# An antibody Fv against a bacterial heavy metal transport protein

The target was a bacterial heavy metal transport/detoxification protein, or possibly one domain of it.

Target sequence: MKFSVPEMSCGHCVATIEKAVKSVDPDAEIACDLASKTVEINSGSSASDMNVAIKEAGYDSSLLETA

The site ran from a loop bearing E7, S9 and C10 along the helix from G11 to V24, and took in neighboring patches around L34 and E56. The binder was an antibody Fv.

Starting sequences: VH: EVKLQESGPGLVAPSQSLSITCTVSGFSLTDYAVNWVRQPPGKGLEWLGMIKLDGSTNYNSALKSRLSISKDNSKSQVFLKMNSLQTDDTARYYCAREGVSSSGLLEIYWGQGTSVTVSS VL: DIELTQSPASLAVSLGQRATISCRASKSVSGKYVSDLFWYQQKPGQPPKLLIYLADDRASGVPDRFWGSGSGTDFTLNIHPVEEEDAATYYCQHETRESITFGAGTKLEIK

Computed backbone of the complex, before any changes:
Amino acid sequence: MKFSVPEMSCGHCVATIEKAVKSVDPDAEIACDLASKTVEINSGSSASDMNVAIKEAGYDSSLLETA
Amino acid sequence: EVKLQESGPGLVAPSQSLSITCTVSGFSLTDYAVNWVRQPPGKGLEWLGMIKLDGSTNYNSALKSRLSISKDNSKSQVFLKMNSLQTDDTARYYCAREGVSSSGLLEIYWGQGTSVTVSS
Amino acid sequence: DIELTQSPASLAVSLGQRATISCRASKSVSGKYVSDLFWYQQKPGQPPKLLIYLADDRASGVPDRFWGSGSGTDFTLNIHPVEEEDAATYYCQHETRESITFGAGTKLEIK
């Protein structure tokens, strides 16, 4: 699953989002890209739960459509 | 290897402008934000501002009217300009980069700092 | 704007003992998942070094004798066992997407 997170602008933002995602699924694999403002998550948890976690961490996010 | 190095004028007269350059290597300014922090002799740390990947800036509200941060991505340089210097602007000036290690840990890289004295 | 108040301003601790340093924020720095509170170590003549981020996570290369705790407005940095090389000034820091604030610092001496 991949999210657009336009407010993600620094290493602090990345660390915060990763901590929020890991609180939902400690085994999640996360890749944040500051240049494209995207977060890619490999997890058994739903995209809805991850979207909520990122928003509750203080960052607007939207699920990117992949086909 | 990530490195940041500040270079500045050393001594500046009151009411003049300060210009400091942070030269970076081991990373691209299109990928990471850079922060400026100063420390007066024997005193604590004071954040001045940051420049983000896209060139947008945020400043310490107490100093915002006197500060300008810019960069040249192709030269790997970040610039700090401060106007209307007073003696209490005497400090060591640092640039720093935030990032995340390959294992997901937050990292902060600091320059060694450059000393600026504001004196007649 | 958030103010950070560190206490004590200085302390002296024997080798092998515990040092405890407090940081109080003028308003909560905690969200649901994280507290935006950081700890730095600075030795004379050196730039600051990040120790703890998001209240309780250790930065790269930081030994586990350093740990942070707290939430809301009250935070601590603990060092146990204290070693000779830990003599330094320690700063707490708050960071948002728009700004950074530092505490005034706490000087740790080894007695």

Nothing was measured: the structures were computed, and every binding outcome was inferred from them. Binder residues carry H: or L: for the heavy or light chain, target residues have no prefix, and numbering is sequential along each chain. At each step a script mutated the template, meaning the best design so far.

## The helix face and its flanking loops

Predicted binding under L:Y33I + L:F38L was impaired, and the template stayed unchanged. In CDR-L1, L:Y33 had lain against A20, S23, A53, E56 and A57 and hydrogen-bonded to E56, while L:F38 had met H12. The mutant could not be placed reliably on the target, so neither lost ring could be singled out as the cause.

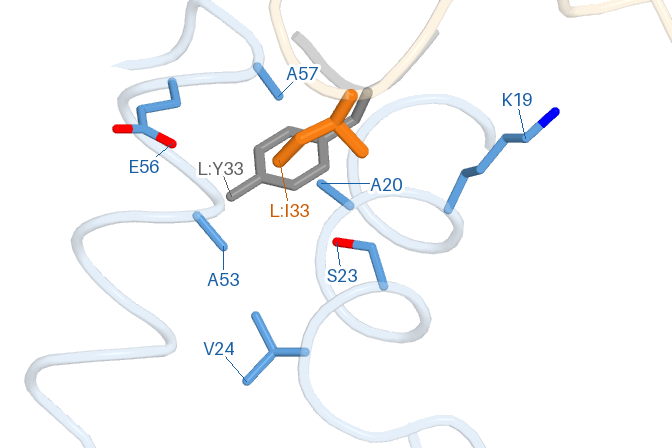
L:Y33I near A20, S23, A53 and E56, with the old side chain gray, the new one orange and target residues blue. Here and below, any dashes link polar atoms that lie close in one sampled model; the text counts only contacts that most of the models share.

The next change was H:L106F + L:E95P, and the predicted hold on the target was much tighter. In CDR-H3, leucine had reached only G11, whereas phenylalanine covered G11, H12 and A15, plausibly because glycine and alanine left room for a flat ring. In CDR-L3, proline touched H12 as glutamate had. Hydrogen bonds formed from H:K52 to S9 and from H:E98 to the G11 backbone, while polar links to E56 disappeared. Both mutations entered the template, their separate contributions unresolved.

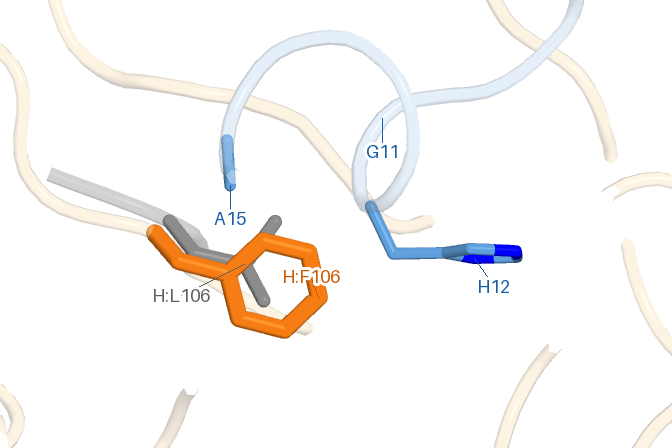
H:L106F beside G11, H12 and A15.

Computationally, the binder carrying L:P95Y bound less favorably than the template. Tyrosine reached C10 as well as H12, but the hydrogen bonds from H:K52 to S9 and from the L:T96 backbone to H12 were lost. The larger residue may have disturbed how the loops sat.

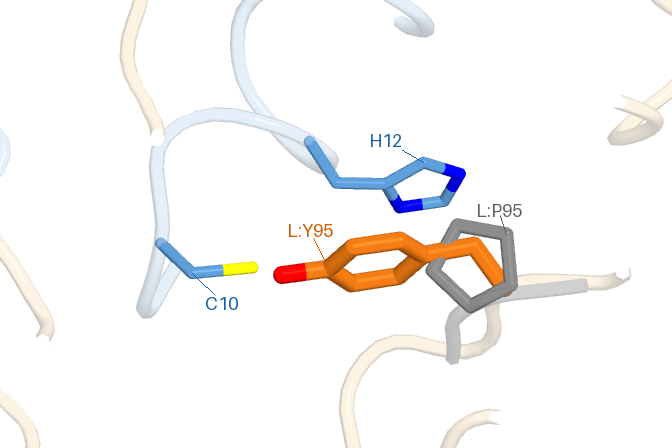
L:P95Y beside C10 and H12.

The binder with H:L53Y was predicted to underperform the template by a wide margin. This CDR-H2 leucine had rested on L34 and A35. Tyrosine lay against K37 instead, and H:E98 lost its packing on G11, suggesting that the small nonpolar patch suited leucine better than a long aromatic side chain.

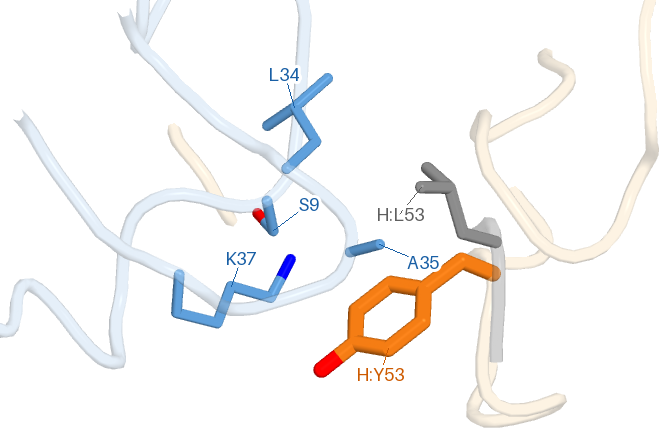
H:L53Y with S9, L34, A35 and K37.

## Around H12, A15 and E18

When L:F38Y was introduced into the template, predicted binding improved, and the mutation was kept. Phenylalanine had by then only grazed H12, whereas tyrosine packed against it. That closer fit apparently outweighed the loss of hydrogen bonds from H:E98 to the H12 backbone and from the L:T96 backbone to H12.

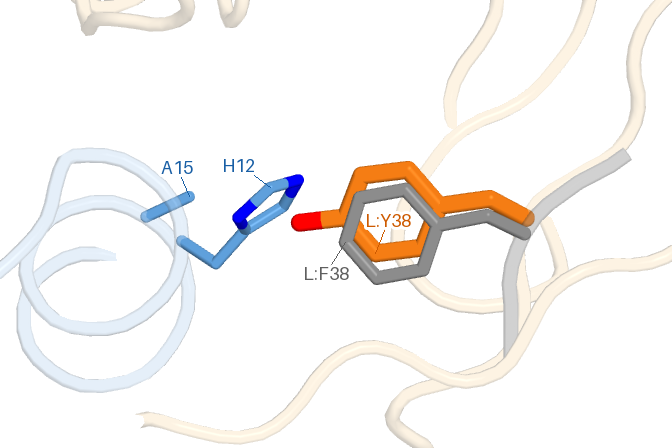
L:F38Y beside H12 and A15.

Modelled binding under H:G104R was impaired. The CDR-H3 glycine had just brushed E18, yet arginine found no stable partner despite its complementary charge. H:V100 lost A15 and L:Y38 lost H12, so the loop may have depended on glycine's small size or backbone freedom.

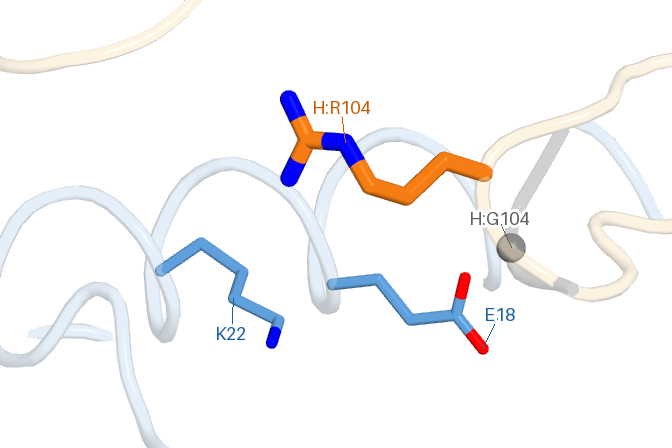
H:G104R near E18 and K22.

With the change L:Y38H, the predicted hold was looser. Histidine scarcely reached H12, and the return of the L:T96 backbone hydrogen bond did not compensate. Like phenylalanine, the smaller ring seemed to fill this space less well than tyrosine.

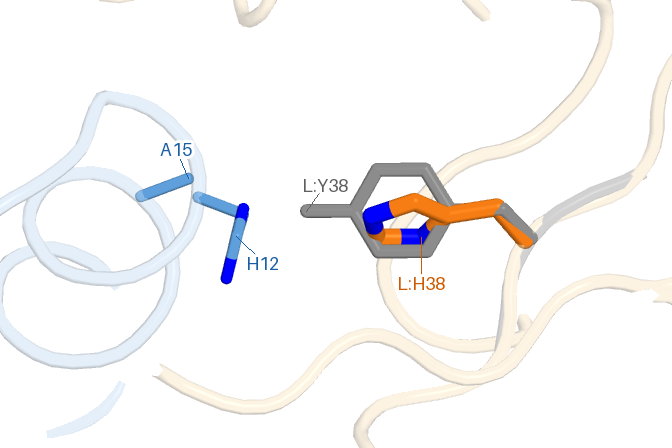
L:Y38H beside H12 and A15.

Computationally, the binder carrying H:V100F + H:F106L bound far less favorably than the template. The new ring at H:100 added G11 to valine's contacts with V14 and A15, but leucine at H:106 gave up H12 and A15 and only skimmed G11. The H:K52 bond to S9 also vanished. A ring elsewhere in CDR-H3 evidently did not replace H:F106, though the effect of H:V100F alone remained unknown.

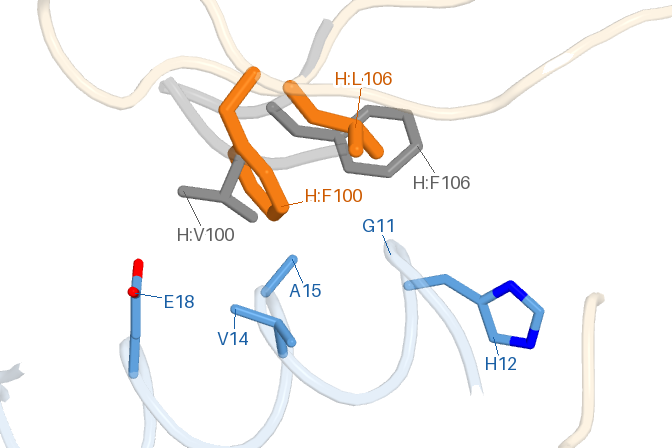
H:V100F + H:F106L with G11, H12, V14, A15 and E18.

## The helix from K19 to V24

The binder with L:Y33F roughly matched the template in predicted binding, and tyrosine was retained. Phenylalanine preserved the packing on S23, V24 and A53 and added A20. The ring therefore appeared to do the work here, with little help from the hydroxyl.

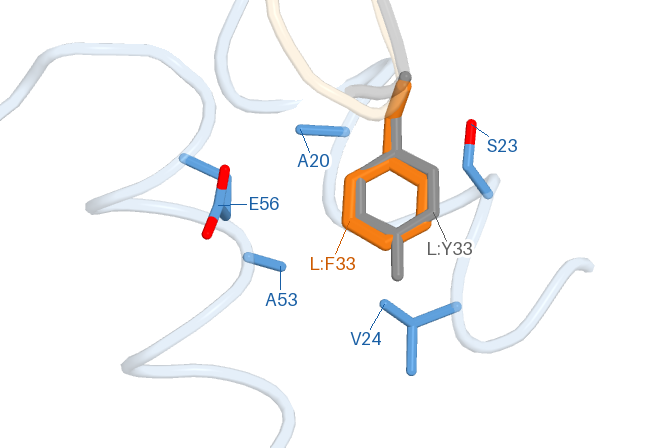
L:Y33F among A20, S23, V24, A53 and E56.

When L:D56Y was introduced, computed binding declined. The CDR-L2 aspartate had formed a salt bridge with K19, which neutral tyrosine replaced with no lasting contact. Hydrogen bonds from the L:L54 backbone to K19 and from H:K52 to S9 went too. The negative charge probably helped hold the lysine against this loop.

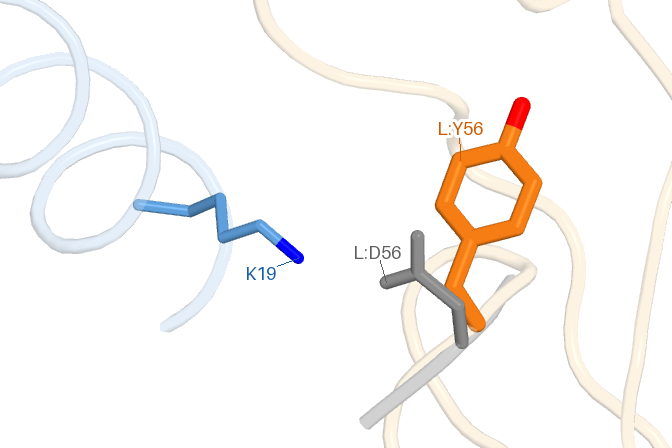
L:D56Y beside K19.

## The start of the helix and the E56 rim

Predicted binding under L:P95Y, now tried with L:Y38 in place, was severely impaired. Tyrosine touched C10, H12 and C13, and L:Y38 gained a hydrogen bond to H12. As before, however, H:K52 lost its bond to S9 and L:L54 lost T16. Added local contact seemed to come at the expense of the wider fit.

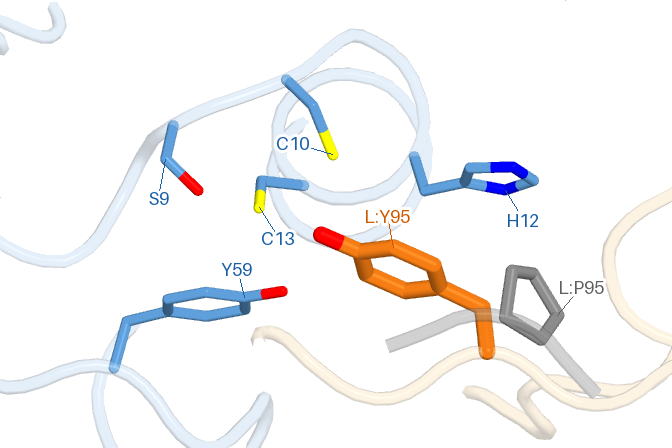
L:P95Y with S9, C10, H12, C13 and Y59.

The change L:K32R left the predicted hold neither tighter nor looser, and it was not adopted. In CDR-L1, both lysine and arginine lay against E56, consistent with an edge position that accepted either long, positive side chain.

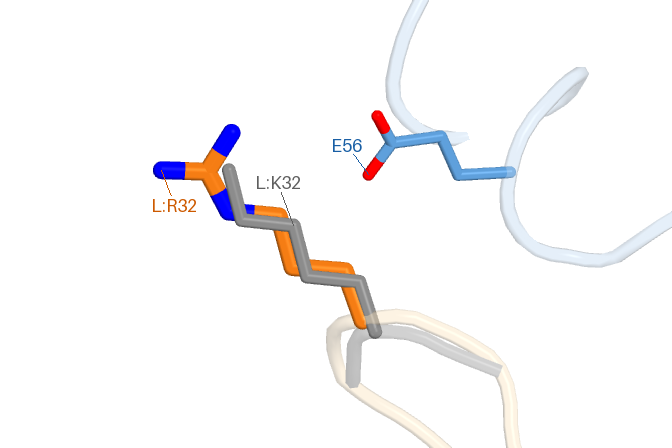
L:K32R beside E56.

Computationally, the binder carrying H:F106L alone compared very unfavorably with the template. Leucine touched G11 and H12 but missed A15, while H:K52 left S9 and H:L53 shifted from L34 to S9. This reversion isolated the value of the phenylalanine, whose broad face probably helped seat the heavy chain as well as cover the helix.

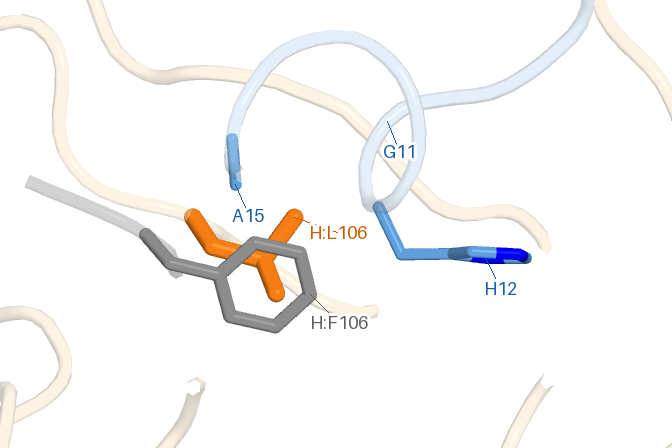
H:F106L beside G11, H12 and A15.

## CDR-L2 against the middle of the helix

The binder with L:L54W was predicted to fall far short of the template. Leucine had fitted against A15, T16 and K19, with its backbone hydrogen-bonded to K19. No dependable arrangement emerged for the tryptophan mutant, so crowding by the bulky indole was only a possible explanation.

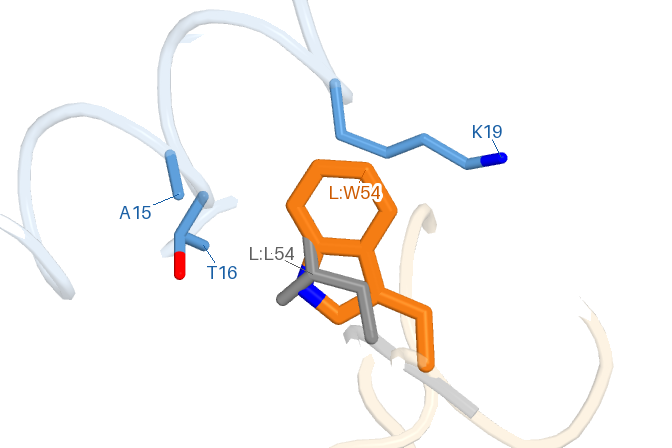
L:L54W near A15, T16 and K19.

When L:L54I was introduced, modelled binding declined sharply. Isoleucine kept A15 and K19 but lost T16 and the backbone hydrogen bond. Heavy-chain contacts rearranged too, with H:K52 leaving S9 and H:L53 leaving L34. Since the two isomers are equal in size, the position of the branch probably mattered.

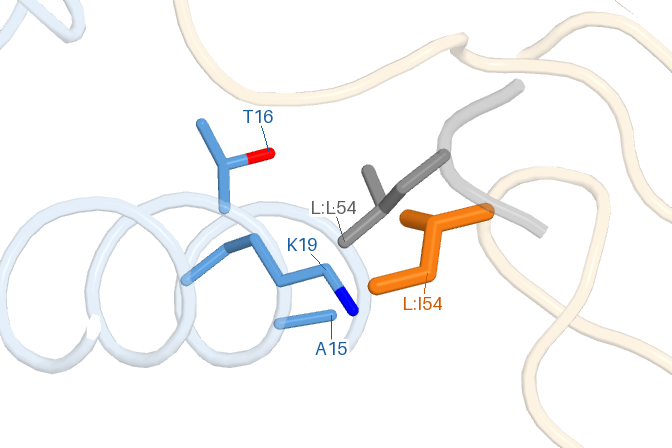
L:L54I near A15, T16 and K19.

## The CDR3 loops at G11 and H12

Predicted binding under L:I100Y was impaired. The CDR-L3 isoleucine had made only glancing contact with H12, whereas tyrosine both packed against it and hydrogen-bonded to it. The contacts did not explain this outcome.

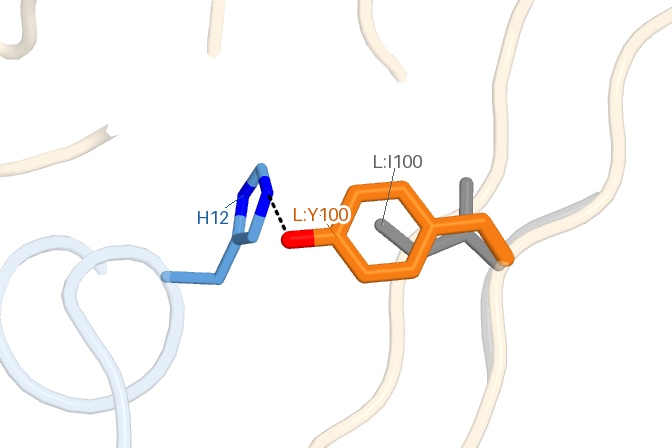
L:I100Y beside H12.

With the change L:P95L, the computed hold was much looser. Leucine still touched H12, and polar links to E56 returned, but H:K52 lost S9 and H:L53 lost L34. As both leucine and tyrosine fared worse, proline's advantage may have lain in its compact ring and its constraint on the CDR-L3 backbone.

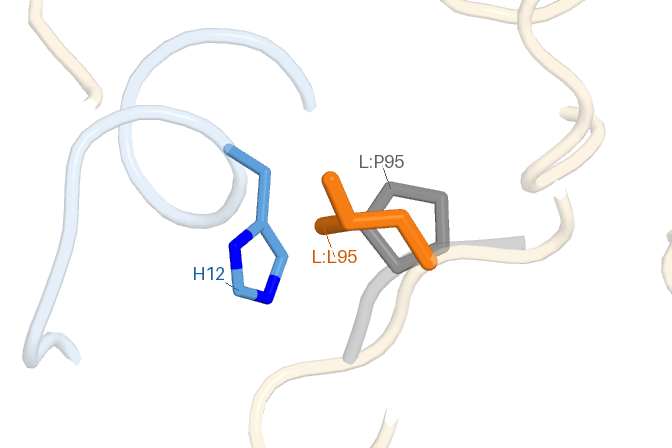
L:P95L beside H12.

Computationally, the binder carrying H:E98D bound less favorably than the template. Glutamate had packed against G11 and H12, while the shorter aspartate hydrogen-bonded to the G11 backbone instead. Polar contacts appeared at E18 and E56, but H:V100 lost V14 and A15 and H:F106 lost H12. Shortening the side chain may have drawn CDR-H3 out of its close fit.

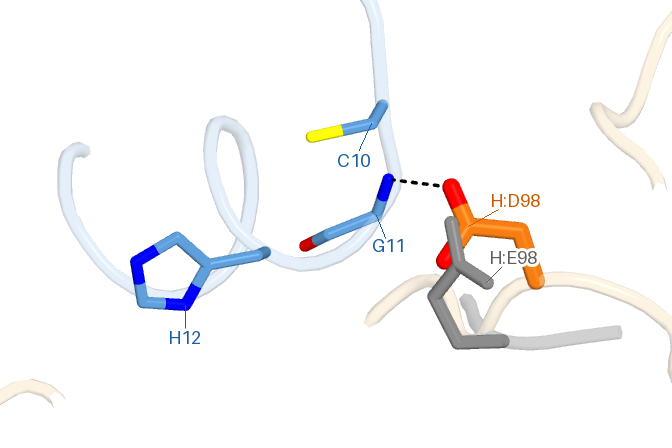
H:E98D with C10, G11 and H12.

## The interface as a whole

The best design carried H:L106F + L:E95P + L:F38Y. It was predicted to bind far better than the starting Fv, and its interface was modelled with confidence.

Final sequences: VH: EVKLQESGPGLVAPSQSLSITCTVSGFSLTDYAVNWVRQPPGKGLEWLGMIKLDGSTNYNSALKSRLSISKDNSKSQVFLKMNSLQTDDTARYYCAREGVSSSGLFEIYWGQGTSVTVSS VL: DIELTQSPASLAVSLGQRATISCRASKSVSGKYVSDLYWYQQKPGQPPKLLIYLADDRASGVPDRFWGSGSGTDFTLNIHPVEEEDAATYYCQHPTRESITFGAGTKLEIK

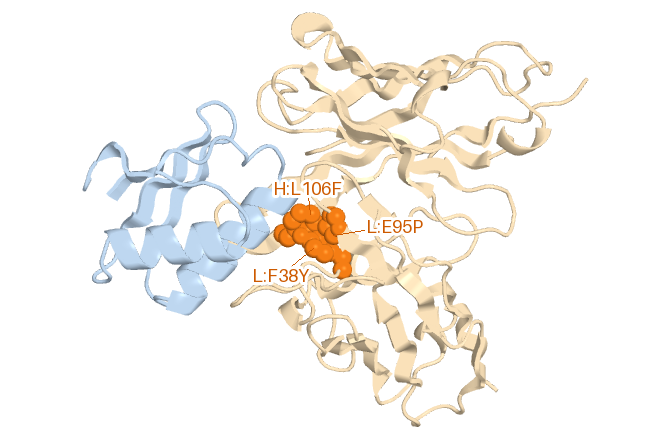
The whole final complex, with the target pale blue, the binder pale orange and side chains that differ from the start as orange spheres.

The predictions favored a close fit along the helix from G11 to K19: phenylalanine at H:106 across G11, H12 and A15, tyrosine at L:38 and proline at L:95 against H12, and leucine at L:54 against A15, T16 and K19. They also preferred the longer acid at H:98, glycine at H:104, and an acid at L:56, which joined L:D57 in pairing with K19. Beyond the helix, leucine at H:53 suited the L34 patch, and the H:K52 hydrogen bond to S9 was often missing from poorer designs. The edge near E56 was more tolerant, accepting lysine or arginine at L:32 and tyrosine or phenylalanine at L:33.

The predictions disfavored bulkier residues at H:53, H:104, L:54, L:95 and L:100, smaller ones at H:106 and L:38, altered branching at L:54, and loss of the charge at L:56. A new local contact tended not to help when established contacts elsewhere were given up for it.